Target, TonB C-terminal domain-containing protein from Asticcacaulis: MKTGALLVAIVVYTAAGEPGFVRAENLVLLDRPSIPDLFKEQQMHSDIEATGKSFEVVCVIGSSGYLQNCIAFDEGYPDKAYVRNVREYMQTWRYGTRSKTGESVVGKKARFRWQYTLQ
Starting nanobody: EVQLVESGGGLVQPGGSLRLSCAASGGTFSDDAMGWFRQAPGKEREFVAAIAWILEATAYADSVKGRFTISADNSKNTAYLQMNSLKPEDTAVYYCAKGKSFSDGDWGQGTLVTVSS

Co-folded model of the target and the binder:
């Protein structure tokens, strides 16, 4: 595997007891574009070193339902271009402004866990 | 240019406490996360704790939960790591980092913490 065979798995993370957070599984996804060309430019420095790594990204749900202010707690993961591309891609996702149970989620935060898996 | 200055390291007995500080200058402080990593001799650098106060979010490594507390003073552009119930295994050089991700962030030079009788 020399290039571009990168799979990402999004694992929903529940922030129990954190004020102002909403569980990502309770959000209503309205639009998530296909994996952008930014990931096609991702250069893998070591396929084996990337396998099994994960990091969290925390975002705010904006008034239009887009994720905003995404910050990655990447635990020092060395591939900064990958992490930057993940953050930028997530900010193209749009959610409903109400949760599946009808509560407003505007201004609330959500945690997402990204796993770095090779095919 | 963002400069990060760690302080507060030193020698402490097992069971003791230390408070590390990381003062940031330059750049935008409130929009980023600040975090602490540590590297013991012969080991890989590992995550310890992080805070993003605009998001009101913290994260901790499992090995320090309940013993370490990260906090921040936005008016001083400073993050703090309160380390209680210290163990010899906590001996390491502690690094501060700042950014919207740590792999693409700014890093300090480190402060040594030694936990030993």
């Amino acid at each position: 595997m020399k290039t571009g065979a990168l799979l990402v798995a999004i694992v929903v993370y529940t922030a129990a007891g954190e004020p102002g957070f909403v569980r990502a599984e309770n959000l209503v996804l309205l639009d998530r574009p296909s994996i952008p060309d930014l990931f096609k430019e991702q250069q893998m420095h070591s396929d084996i070193e990337a396998t099994g790594k994960s990091f969290e990204v925390v975002c705010v749900i904006g008034s239009s339902g887009y994720l905003q202010n995404c910050i990655a707690f990447d635990e020092g993961y060395p591939d900064k271009a990958y992490v930057r591309n993940v953050r930028e891609y997530m900010q193209t996702w749009r959610y409903g402004t109400r949760s599946k149970t009808g509560e407003s989620v505007v201004g609330k935060k959500a945690r997402f866990r990204w796993q770095y898996t090779l095919q | 240019e963002v400069q990060l200055v760690e302080s507060g390291g030193g020698l402490v007995q097992p069971g003791g406490s230390l408070r590390l500080s990381c003062a940031a200058s330059g750049g935008t402080f409130s929009d980023d996360a600040m975090g602490w990593f540590r590297q013991a001799p012969g080991k890989e650098r590992e995550f310890v704790a992080a805070i993003a106060w605009i998001l009101e979010a913290t994260a901790y490594a499992d090995s320090v939960k309940g013993r370490f507390t990260i906090s921040a003073d936005n008016s001083k552009n400073t993050a703090y790591l309160q380390m209680n119930s210290l163990k010899p295994e906590d001996t390491a050089v502690y690094y501060c980092a700042k950014g919207k991700s740590f792999s693409d962030g700014d890093w300090g030079q480190g402060t040594l913490v030694t936990v030993s009788s």

Both the structures and the verdicts on binding described here are computed, the verdicts being derived from how the predicted interfaces score; nothing was measured.

The first step makes three mutations in the starting nanobody, the first parent: L55I, S101T and D104P. Residues are numbered sequentially along each chain. Leu55, in the binder's CDR2, lies against the target's strand residues Val58, Ile71 and Lys109. In CDR3, Ser101 touches the target's Val83, while Asp104 contacts Lys80 and forms a salt bridge with Arg84. L55I, S101T and D104P — predicted call: far worse. The parent is kept. The model offers no trustworthy placement for the new side chains. Proline cannot carry the charge that Asp104 offers Arg84, which may contribute, but the three mutations cannot be separated.

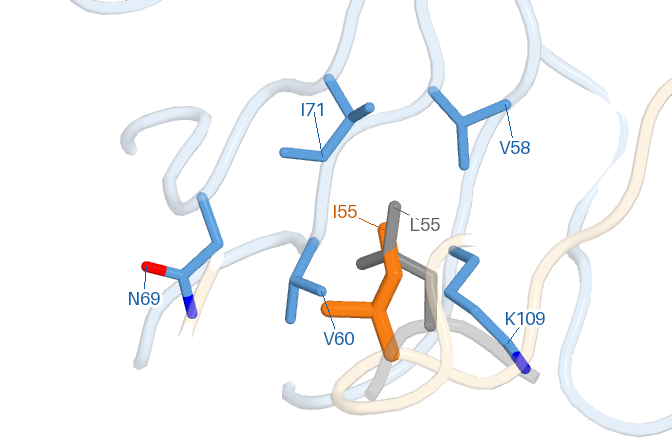
Close-up of L55I, with the old side chain in gray, the new one in orange and target residues Val58, Val60, Asn69, Ile71 and Lys109 in blue. Throughout, dashed lines are the polar contacts of just the one model drawn; a bond that most other predictions lack is treated as absent in the text.

The next step is a single mutation in CDR2, A52N. In the parent, the small Ala52 rests against the target's Phe73, an aromatic residue on a strand. With A52N, the predicted affinity of the binder for the target falls steeply, and the parent stays in place. The variant's pose is too uncertain for its contacts to be read. A likely reason is that asparagine is larger and more polar than alanine, a poor match for a spot facing phenylalanine.

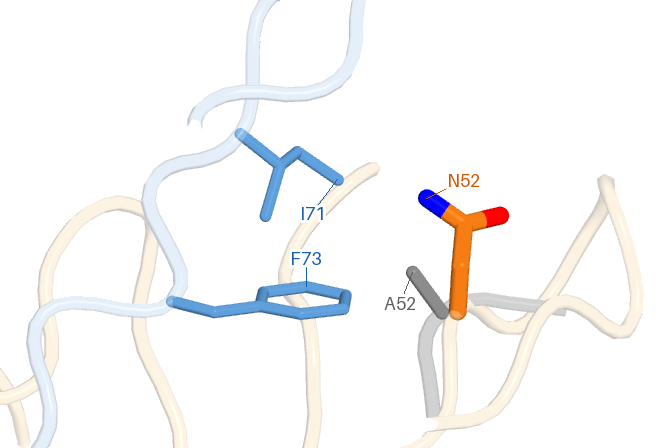
Close-up of A52N, laid onto the earlier design's pose, with target residues Ile71 and Phe73.

D104N now tests the acidic CDR3 residue alone. Asp104 contacts the target's loop residue Lys80 and pairs its negative charge with Arg84, on a helix. Binding by the D104N variant is predicted to be about the same as that of the parent, which is retained. Asn104 still touches Lys80, and its side chain hydrogen-bonds to that residue's backbone and to Arg84. These polar contacts plausibly make up for the lost charge.

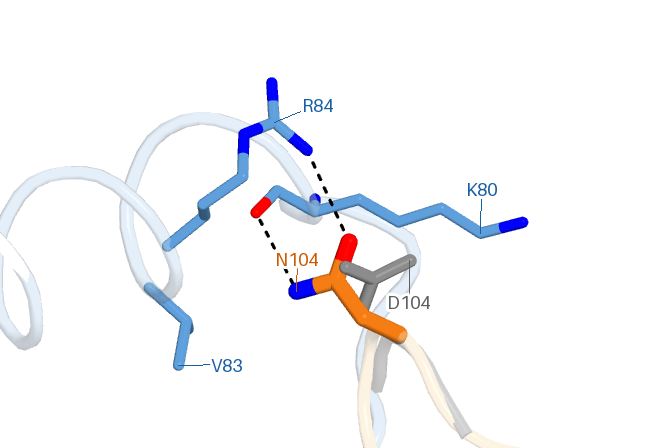
Close-up of D104N, with target residues Lys80, Val83 and Arg84.

A57V enlarges a small CDR2 residue. Ala57 touches the target's Val58 and Phe73, both on strands. A57V vs. the parent, in predicted binding: advantage to the variant, which becomes the new parent. Val57 keeps its contact with Phe73 and now meets Phe21, a loop residue, though no longer Val58. Nearby, Thr58 loses a backbone hydrogen bond to Arg111, and Ala59 no longer touches Phe73. The gain probably reflects valine's larger nonpolar surface, which suits two phenylalanines.

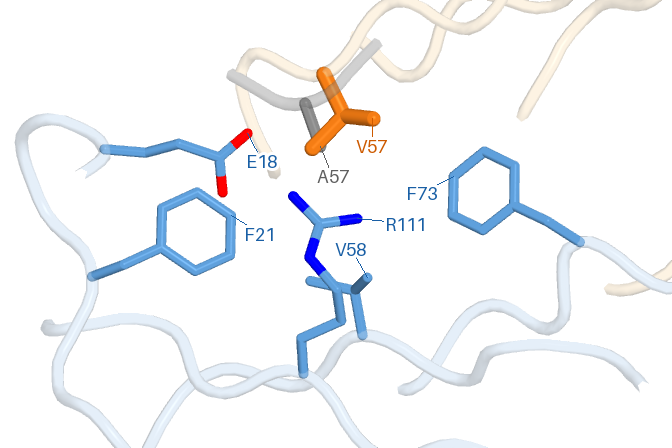
Close-up of A57V, with target residues Glu18, Phe21, Val58, Phe73 and Arg111.

Three CDR2 mutations arrive together in the following step: W53E, I54S and E56D. Trp53 has no steady contact with the target, Ile54 lies against the loop residue Asn69, and Glu56 forms a salt bridge with Lys109. The triple variant is built from the parent carrying A57V. Toward the target, it is the stronger binder by prediction, and all three mutations are carried forward. Glu53 still makes no steady contact, Ser54 hydrogen-bonds to Asn69, and the shorter Asp56 only grazes Lys109. Val57 also loses its contact with Phe21. The contacts therefore do not clearly explain the improvement, and no single mutation can claim it.

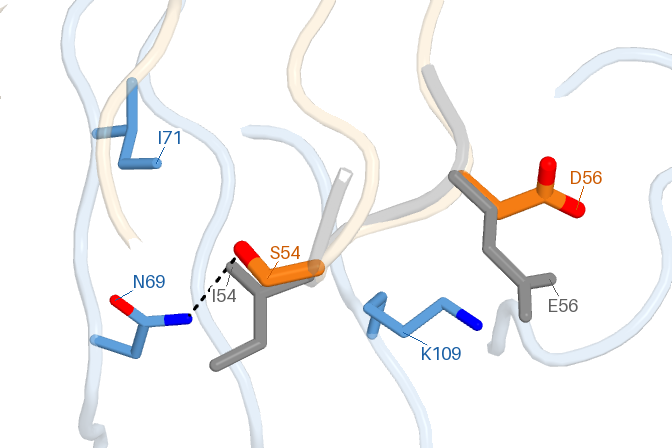
Close-up of I54S and E56D, with target residues Asn69, Ile71 and Lys109.

S101E returns to CDR3. In the current parent, Ser101 makes only light contact with the target's Ala72, Asp74, Val83 and Arg87. S101E — predicted call: better. Glu101 is carried into the new parent. It now contacts Val83 and Arg84 and forms a salt bridge with Arg87, so a negative charge placed near two helix arginines is the likely reason. Elsewhere, the framework residue Arg45 gains a side-chain hydrogen bond to the backbone of Gly76, and Val57 meets Phe21 again. Against that, Phe47 loses Glu75 and Ser103 loses Lys80.

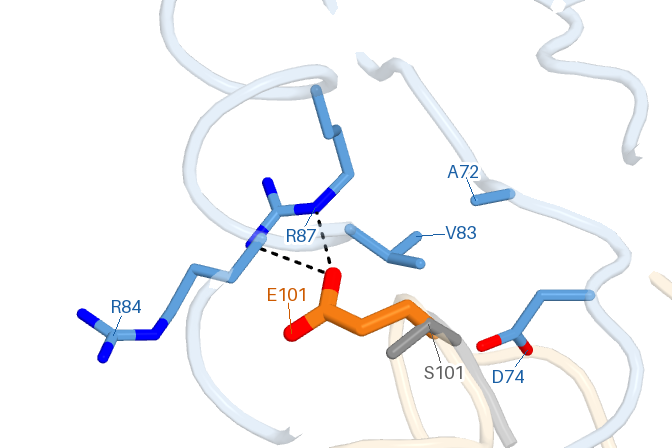
Close-up of S101E, with target residues Ala72, Asp74, Val83, Arg84 and Arg87.

Next come A52I, D56W and F102K, spread over two loops. Ala52 sits against the target's Phe73, Asp56 is only lightly in touch with Lys109, and Phe102, in CDR3, makes a backbone hydrogen bond to Asp74. With A52I, D56W and F102K, the predicted affinity of the binder for the target drops far below the parent's, so none is kept. No reliable pose emerges from which to read new contacts. Two of the replacements are much bulkier than what they replace, which may strain a close fit, but the blame cannot be divided.

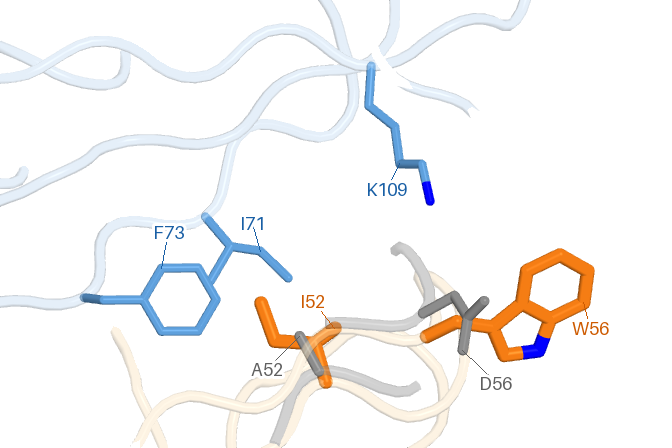
Close-up of A52I and D56W, laid onto the earlier design's pose, with target residues Ile71, Phe73 and Lys109.

Another triple change follows, all in CDR3: E101R, S103D and D104G. Glu101 touches Val83 and Arg84 and forms the salt bridge with Arg87. Ser103 hydrogen-bonds to the target's Asp74 through both backbone and side chain and rests on Gly76, while Asp104 pairs with Arg84. Binding by this variant is predicted to trail that of the parent by a wide margin, and the parent remains. Its interface cannot be modelled with confidence. Together the mutations put positive charge near arginines and negative charge near an aspartate, a plausible source of repulsion, although their separate effects stay unknown.

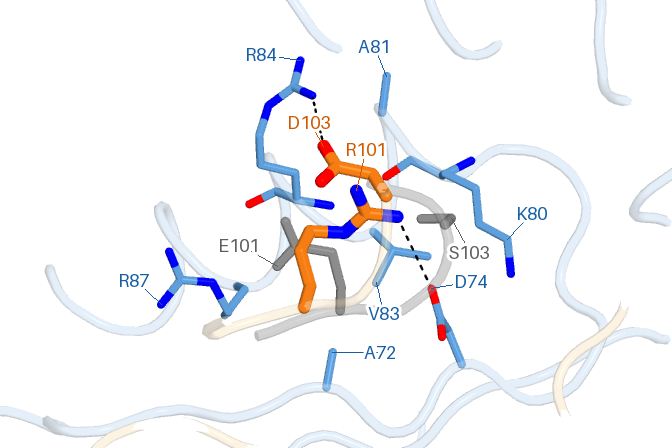
Close-up of E101R and S103D, with target residues Ala72, Asp74, Lys80, Ala81, Val83, Arg84 and Arg87.

F102I exchanges an aromatic CDR3 residue for a smaller aliphatic one. Phe102's listed contact is its backbone hydrogen bond to Asp74, in a target loop. F102I vs. the parent, in predicted binding: advantage to the parent, which is kept. Ile102 retains that bond, adds a backbone-to-backbone hydrogen bond with Ala72 and touches Phe73. Around it, Phe47 gains Glu75 and Glu101 still contacts Arg87, but Arg45 loses its hydrogen bond to Gly76 and Ser103 its contact there. On balance the contacts do not explain the result.

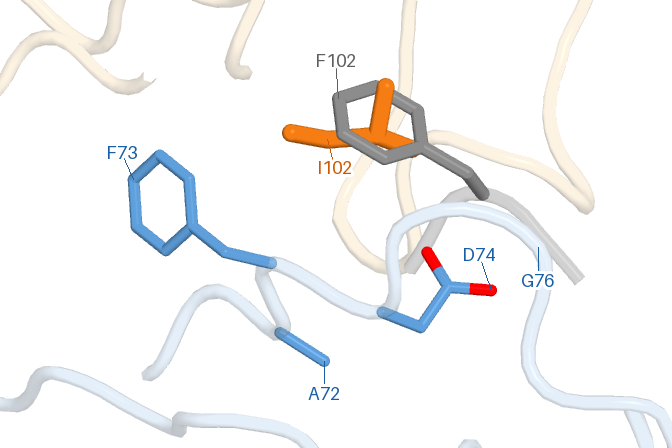
Close-up of F102I, with target residues Ala72, Phe73, Asp74 and Gly76.

F102Y keeps the aromatic ring at the same position and adds a hydroxyl. The parent's Phe102 again starts from its backbone hydrogen bond to Asp74. The F102Y variant is built from the parent. Toward the target, it is predicted to be much the weaker binder, and it is set aside. Tyr102 touches Phe73, and its side chain hydrogen-bonds to the backbone of Asp74. Meanwhile, Phe37 loses Glu75, Arg45 loses its bond to Gly76, and Ser103 loses its backbone bond to Asp74. The added polar group may disturb these neighbors more than its own new bond repays.

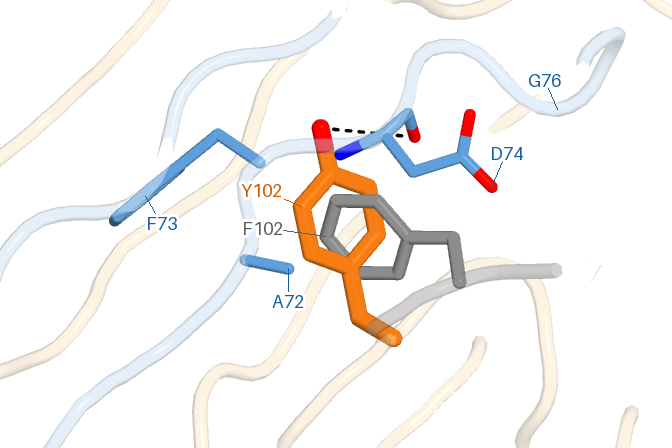
Close-up of F102Y, with target residues Ala72, Phe73, Asp74 and Gly76.

S103E places a longer, negatively charged side chain beside an aspartate. Ser103 holds the target's Asp74 by backbone and side-chain hydrogen bonds and touches Gly76. S103E — predicted call: no real difference, so the parent is retained. Glu103 keeps the backbone bond to Asp74 but brings like charge close to it. It also reaches Asp79, Ala81 and Val83, with side-chain hydrogen bonds to the backbone of Ala81, Tyr82 and Val83. These new bonds may offset the repulsion.

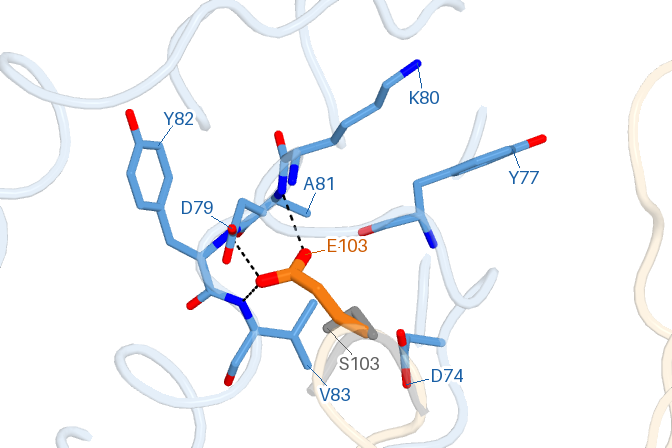
Close-up of S103E, with target residues Asp74, Tyr77, Asp79, Lys80, Ala81, Tyr82 and Val83.

The step after this combines D56S and V57D in CDR2 with E101F in CDR3. Asp56 makes slight contact with Lys109, Val57 lies against Phe21 and Phe73, and Glu101 contacts Val83 and Arg84 while pairing with Arg87. With D56S, V57D and E101F, the predicted affinity of the binder for the target falls heavily, and nothing is carried forward. The model cannot settle on a dependable pose. The set puts a charge among phenylalanines and removes one beside arginines, both plausible losses, but they cannot be weighed apart.

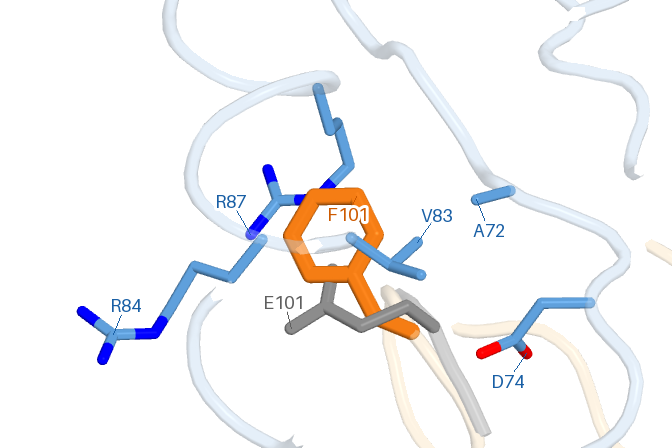
Close-up of E101F, laid onto the earlier design's pose, with target residues Ala72, Asp74, Val83, Arg84 and Arg87.

L55Y examines the center of CDR2 alone. Leu55 rests on Val58, Ile71 and Lys109, and its backbone hydrogen-bonds to Lys109. Binding by the L55Y variant is predicted to trail that of the parent, which stays. Tyr55 keeps all of those contacts, adds Val60 and Asn69, and forms a side-chain hydrogen bond to the backbone of Asn69. Ala33 also gains Phe73, and Phe37 gains Gly76. The longer contact list does not account for the weaker prediction; a cost of fitting the larger, more polar side chain is only a possibility.

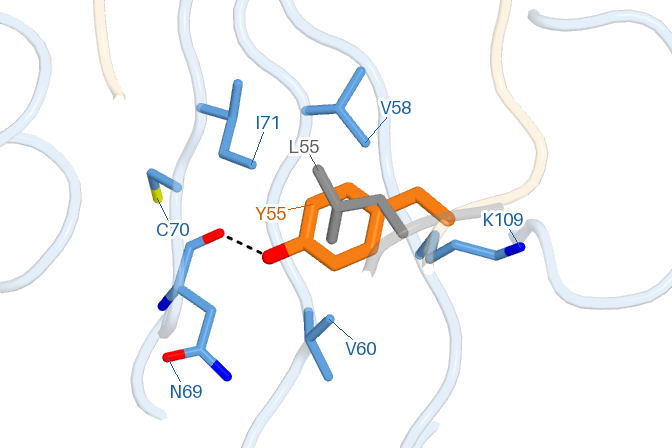
Close-up of L55Y, with target residues Val58, Val60, Asn69, Cys70, Ile71 and Lys109.

L55Y appears again, now joined by A50I and D104Y. Ala50, in CDR2, touches the target's Phe73; Leu55 covers Val58, Ile71 and Lys109 and keeps its backbone bond to Lys109; Asp104 forms its salt bridge with Arg84. The triple variant vs. the parent, in predicted binding: a large advantage to the parent, which is kept. No contacts can be assigned with confidence. L55Y alone is already predicted to be unfavorable, and D104Y removes a charge facing Arg84, but the share of each mutation is unresolved.

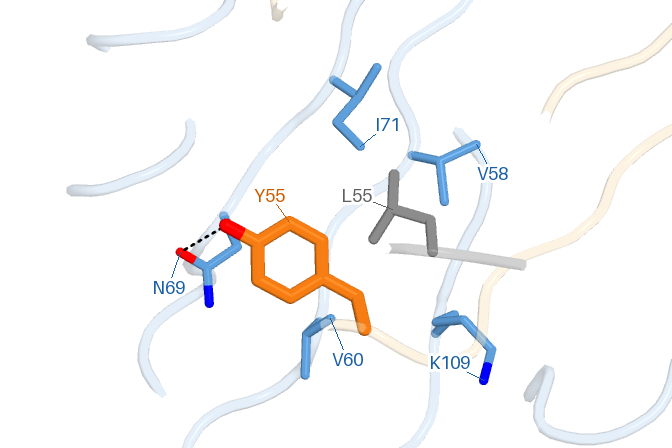
Close-up of L55Y, with target residues Val58, Val60, Asn69, Ile71 and Lys109.

D31A removes a charged side chain from CDR1. Asp31 is at the edge of the interface, with only a faint contact to Ile71. The D31A variant is built from the parent. Toward the target, it is predicted to be neither clearly stronger nor clearly weaker, so the parent stays. Ala31 has the same faint contact with Ile71, which fits a side chain that contributes little here.

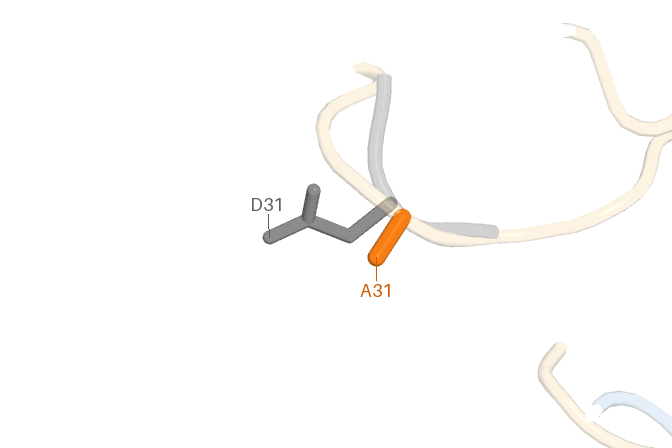
Close-up of D31A, where no target residue is close enough to be drawn.

S54A trims a CDR2 hydroxyl. In the current parent, Ser54 has only a marginal contact with Ile71. S54A — predicted call: about the same, and the parent is unchanged. Ala54 has no steady contact with the target. With so little touching the target beforehand, there was probably little to lose.

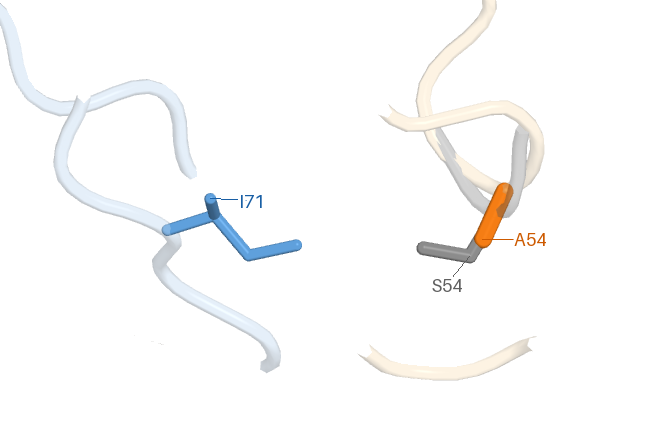
Close-up of S54A, with target residue Ile71.

S103R gives the CDR3 position beside Asp74 a long, positively charged side chain. Ser103 hydrogen-bonds to Asp74 through backbone and side chain and touches Gly76. With S103R, the predicted affinity of the binder for the target falls far below the parent's, and the mutation is dropped. Arg103 forms a salt bridge with Asp74, touches Gly76, Pro78 and Lys80, and hydrogen-bonds through its side chain to the backbone of Gly76 and Tyr77 and through its own backbone to Lys80. Phe47 gains Glu75, but Phe37 loses it, Arg45 loses Gly76, and Phe102 loses its backbone bond to Asp74. The positive charge now near Lys80 may count against it, yet the contacts do not fully explain so large a drop.

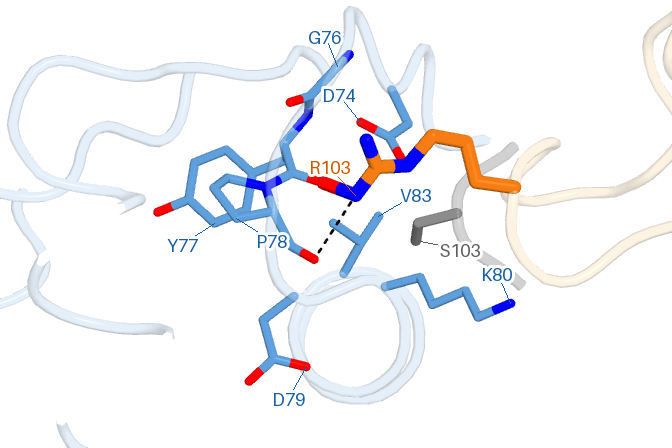
Close-up of S103R, with target residues Asp74, Gly76, Tyr77, Pro78, Asp79, Lys80 and Val83.

E101K reverses the charge at a single CDR3 position. Glu101 contacts Val83 and Arg84 and forms the salt bridge with Arg87. Binding by the E101K variant is predicted to fall far short of the parent's, and Glu101 is kept. The new lysine has no reliably modelled position. The likely reason is electrostatic: a positive side chain would face two arginines where a negative one had been.

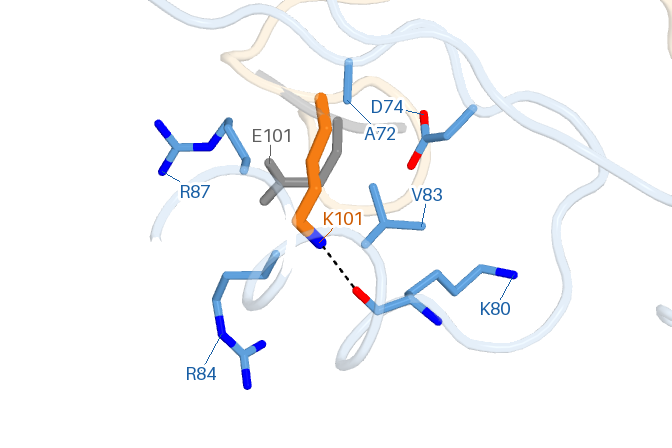
Close-up of E101K, with target residues Ala72, Asp74, Lys80, Val83, Arg84 and Arg87.

A further step joins D31F in CDR1 to A50I and V57E in CDR2. Asp31 is barely in reach of Ile71, Ala50 lies against Phe73, and Val57 touches Phe21 and Phe73. This triple variant vs. the parent, in predicted binding: a large advantage to the parent, which remains. The modelled pose is again too unsure to interpret. V57E sets a charge against two phenylalanines, an unfavorable pairing in general, though the other two mutations may matter as much.

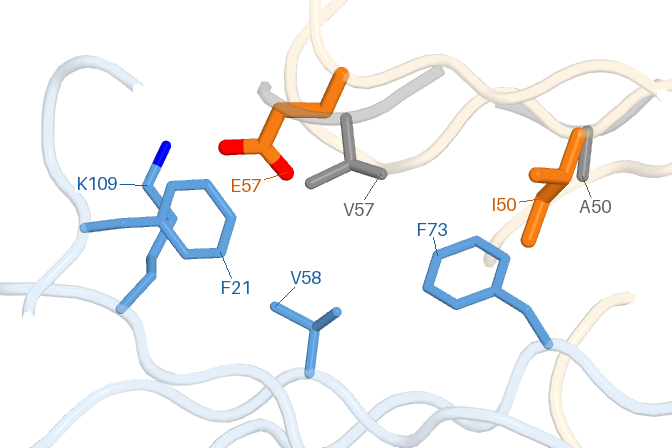
Close-up of V57E and A50I, laid onto the earlier design's pose, with target residues Phe21, Val58, Phe73 and Lys109.

The best design overall is therefore the parent that S101E completed. It carries W53E, I54S, E56D, A57V and S101E, and is predicted to bind far more strongly than the starting nanobody, through an interface modelled with moderate confidence.

Best nanobody: EVQLVESGGGLVQPGGSLRLSCAASGGTFSDDAMGWFRQAPGKEREFVAAIAESLDVTAYADSVKGRFTISADNSKNTAYLQMNSLKPEDTAVYYCAKGKEFSDGDWGQGTLVTVSS

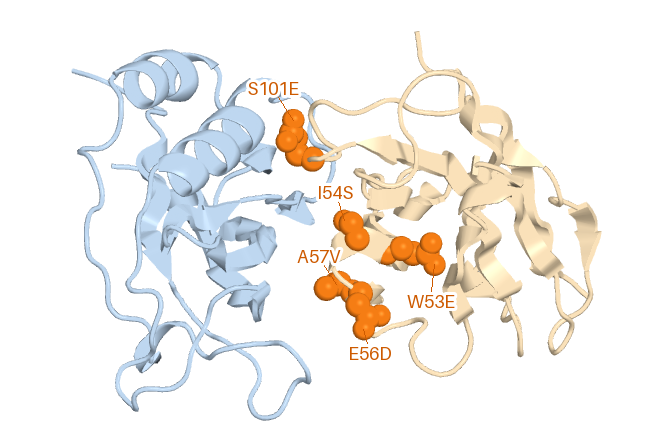
The whole final complex, with the target in pale blue, the binder in pale orange and the side chains that differ from the start as orange spheres.

What this target wants, as far as the predictions show, is a compact, nonpolar CDR2 beside an acidic CDR3. The CDR2 faces Phe21, Val58, Ile71 and Phe73. There, position 57 favors valine over alanine, while acidic replacements appear only in combinations that fail. Position 52 favors a small alanine: asparagine alone is strongly disfavored, and isoleucine fails in company. Alanine at 50 also looks best left alone, though isoleucine there was never tested by itself. Leucine is the favored residue at 55, since tyrosine alone weakens the prediction and isoleucine was seen only within a failing set.

In CDR3, position 101 gives the clearest charge lesson. Glutamate beside Arg84 and Arg87 improves the prediction and lysine ruins it, so positive charge is best avoided there. At 104, aspartate or asparagine serves about equally well, judged in the starting design; proline, glycine and tyrosine occur only in failing combinations. Phenylalanine is favored at 102 over isoleucine and, more strongly, over tyrosine. At 103, serine and glutamate are predicted to be equivalent, whereas arginine is strongly disfavored despite its salt bridge with Asp74.

Positions 31 and 54 tolerate alanine and seem to offer little leverage. The gain from W53E, I54S and E56D belongs to the group, not to any one of them. A final caution concerns contact lists: Ile102, Tyr55 and Arg103 all make new contacts, yet each is predicted to weaken binding. The predictions favor matching charge and size to the site while preserving neighboring contacts, rather than simply adding more.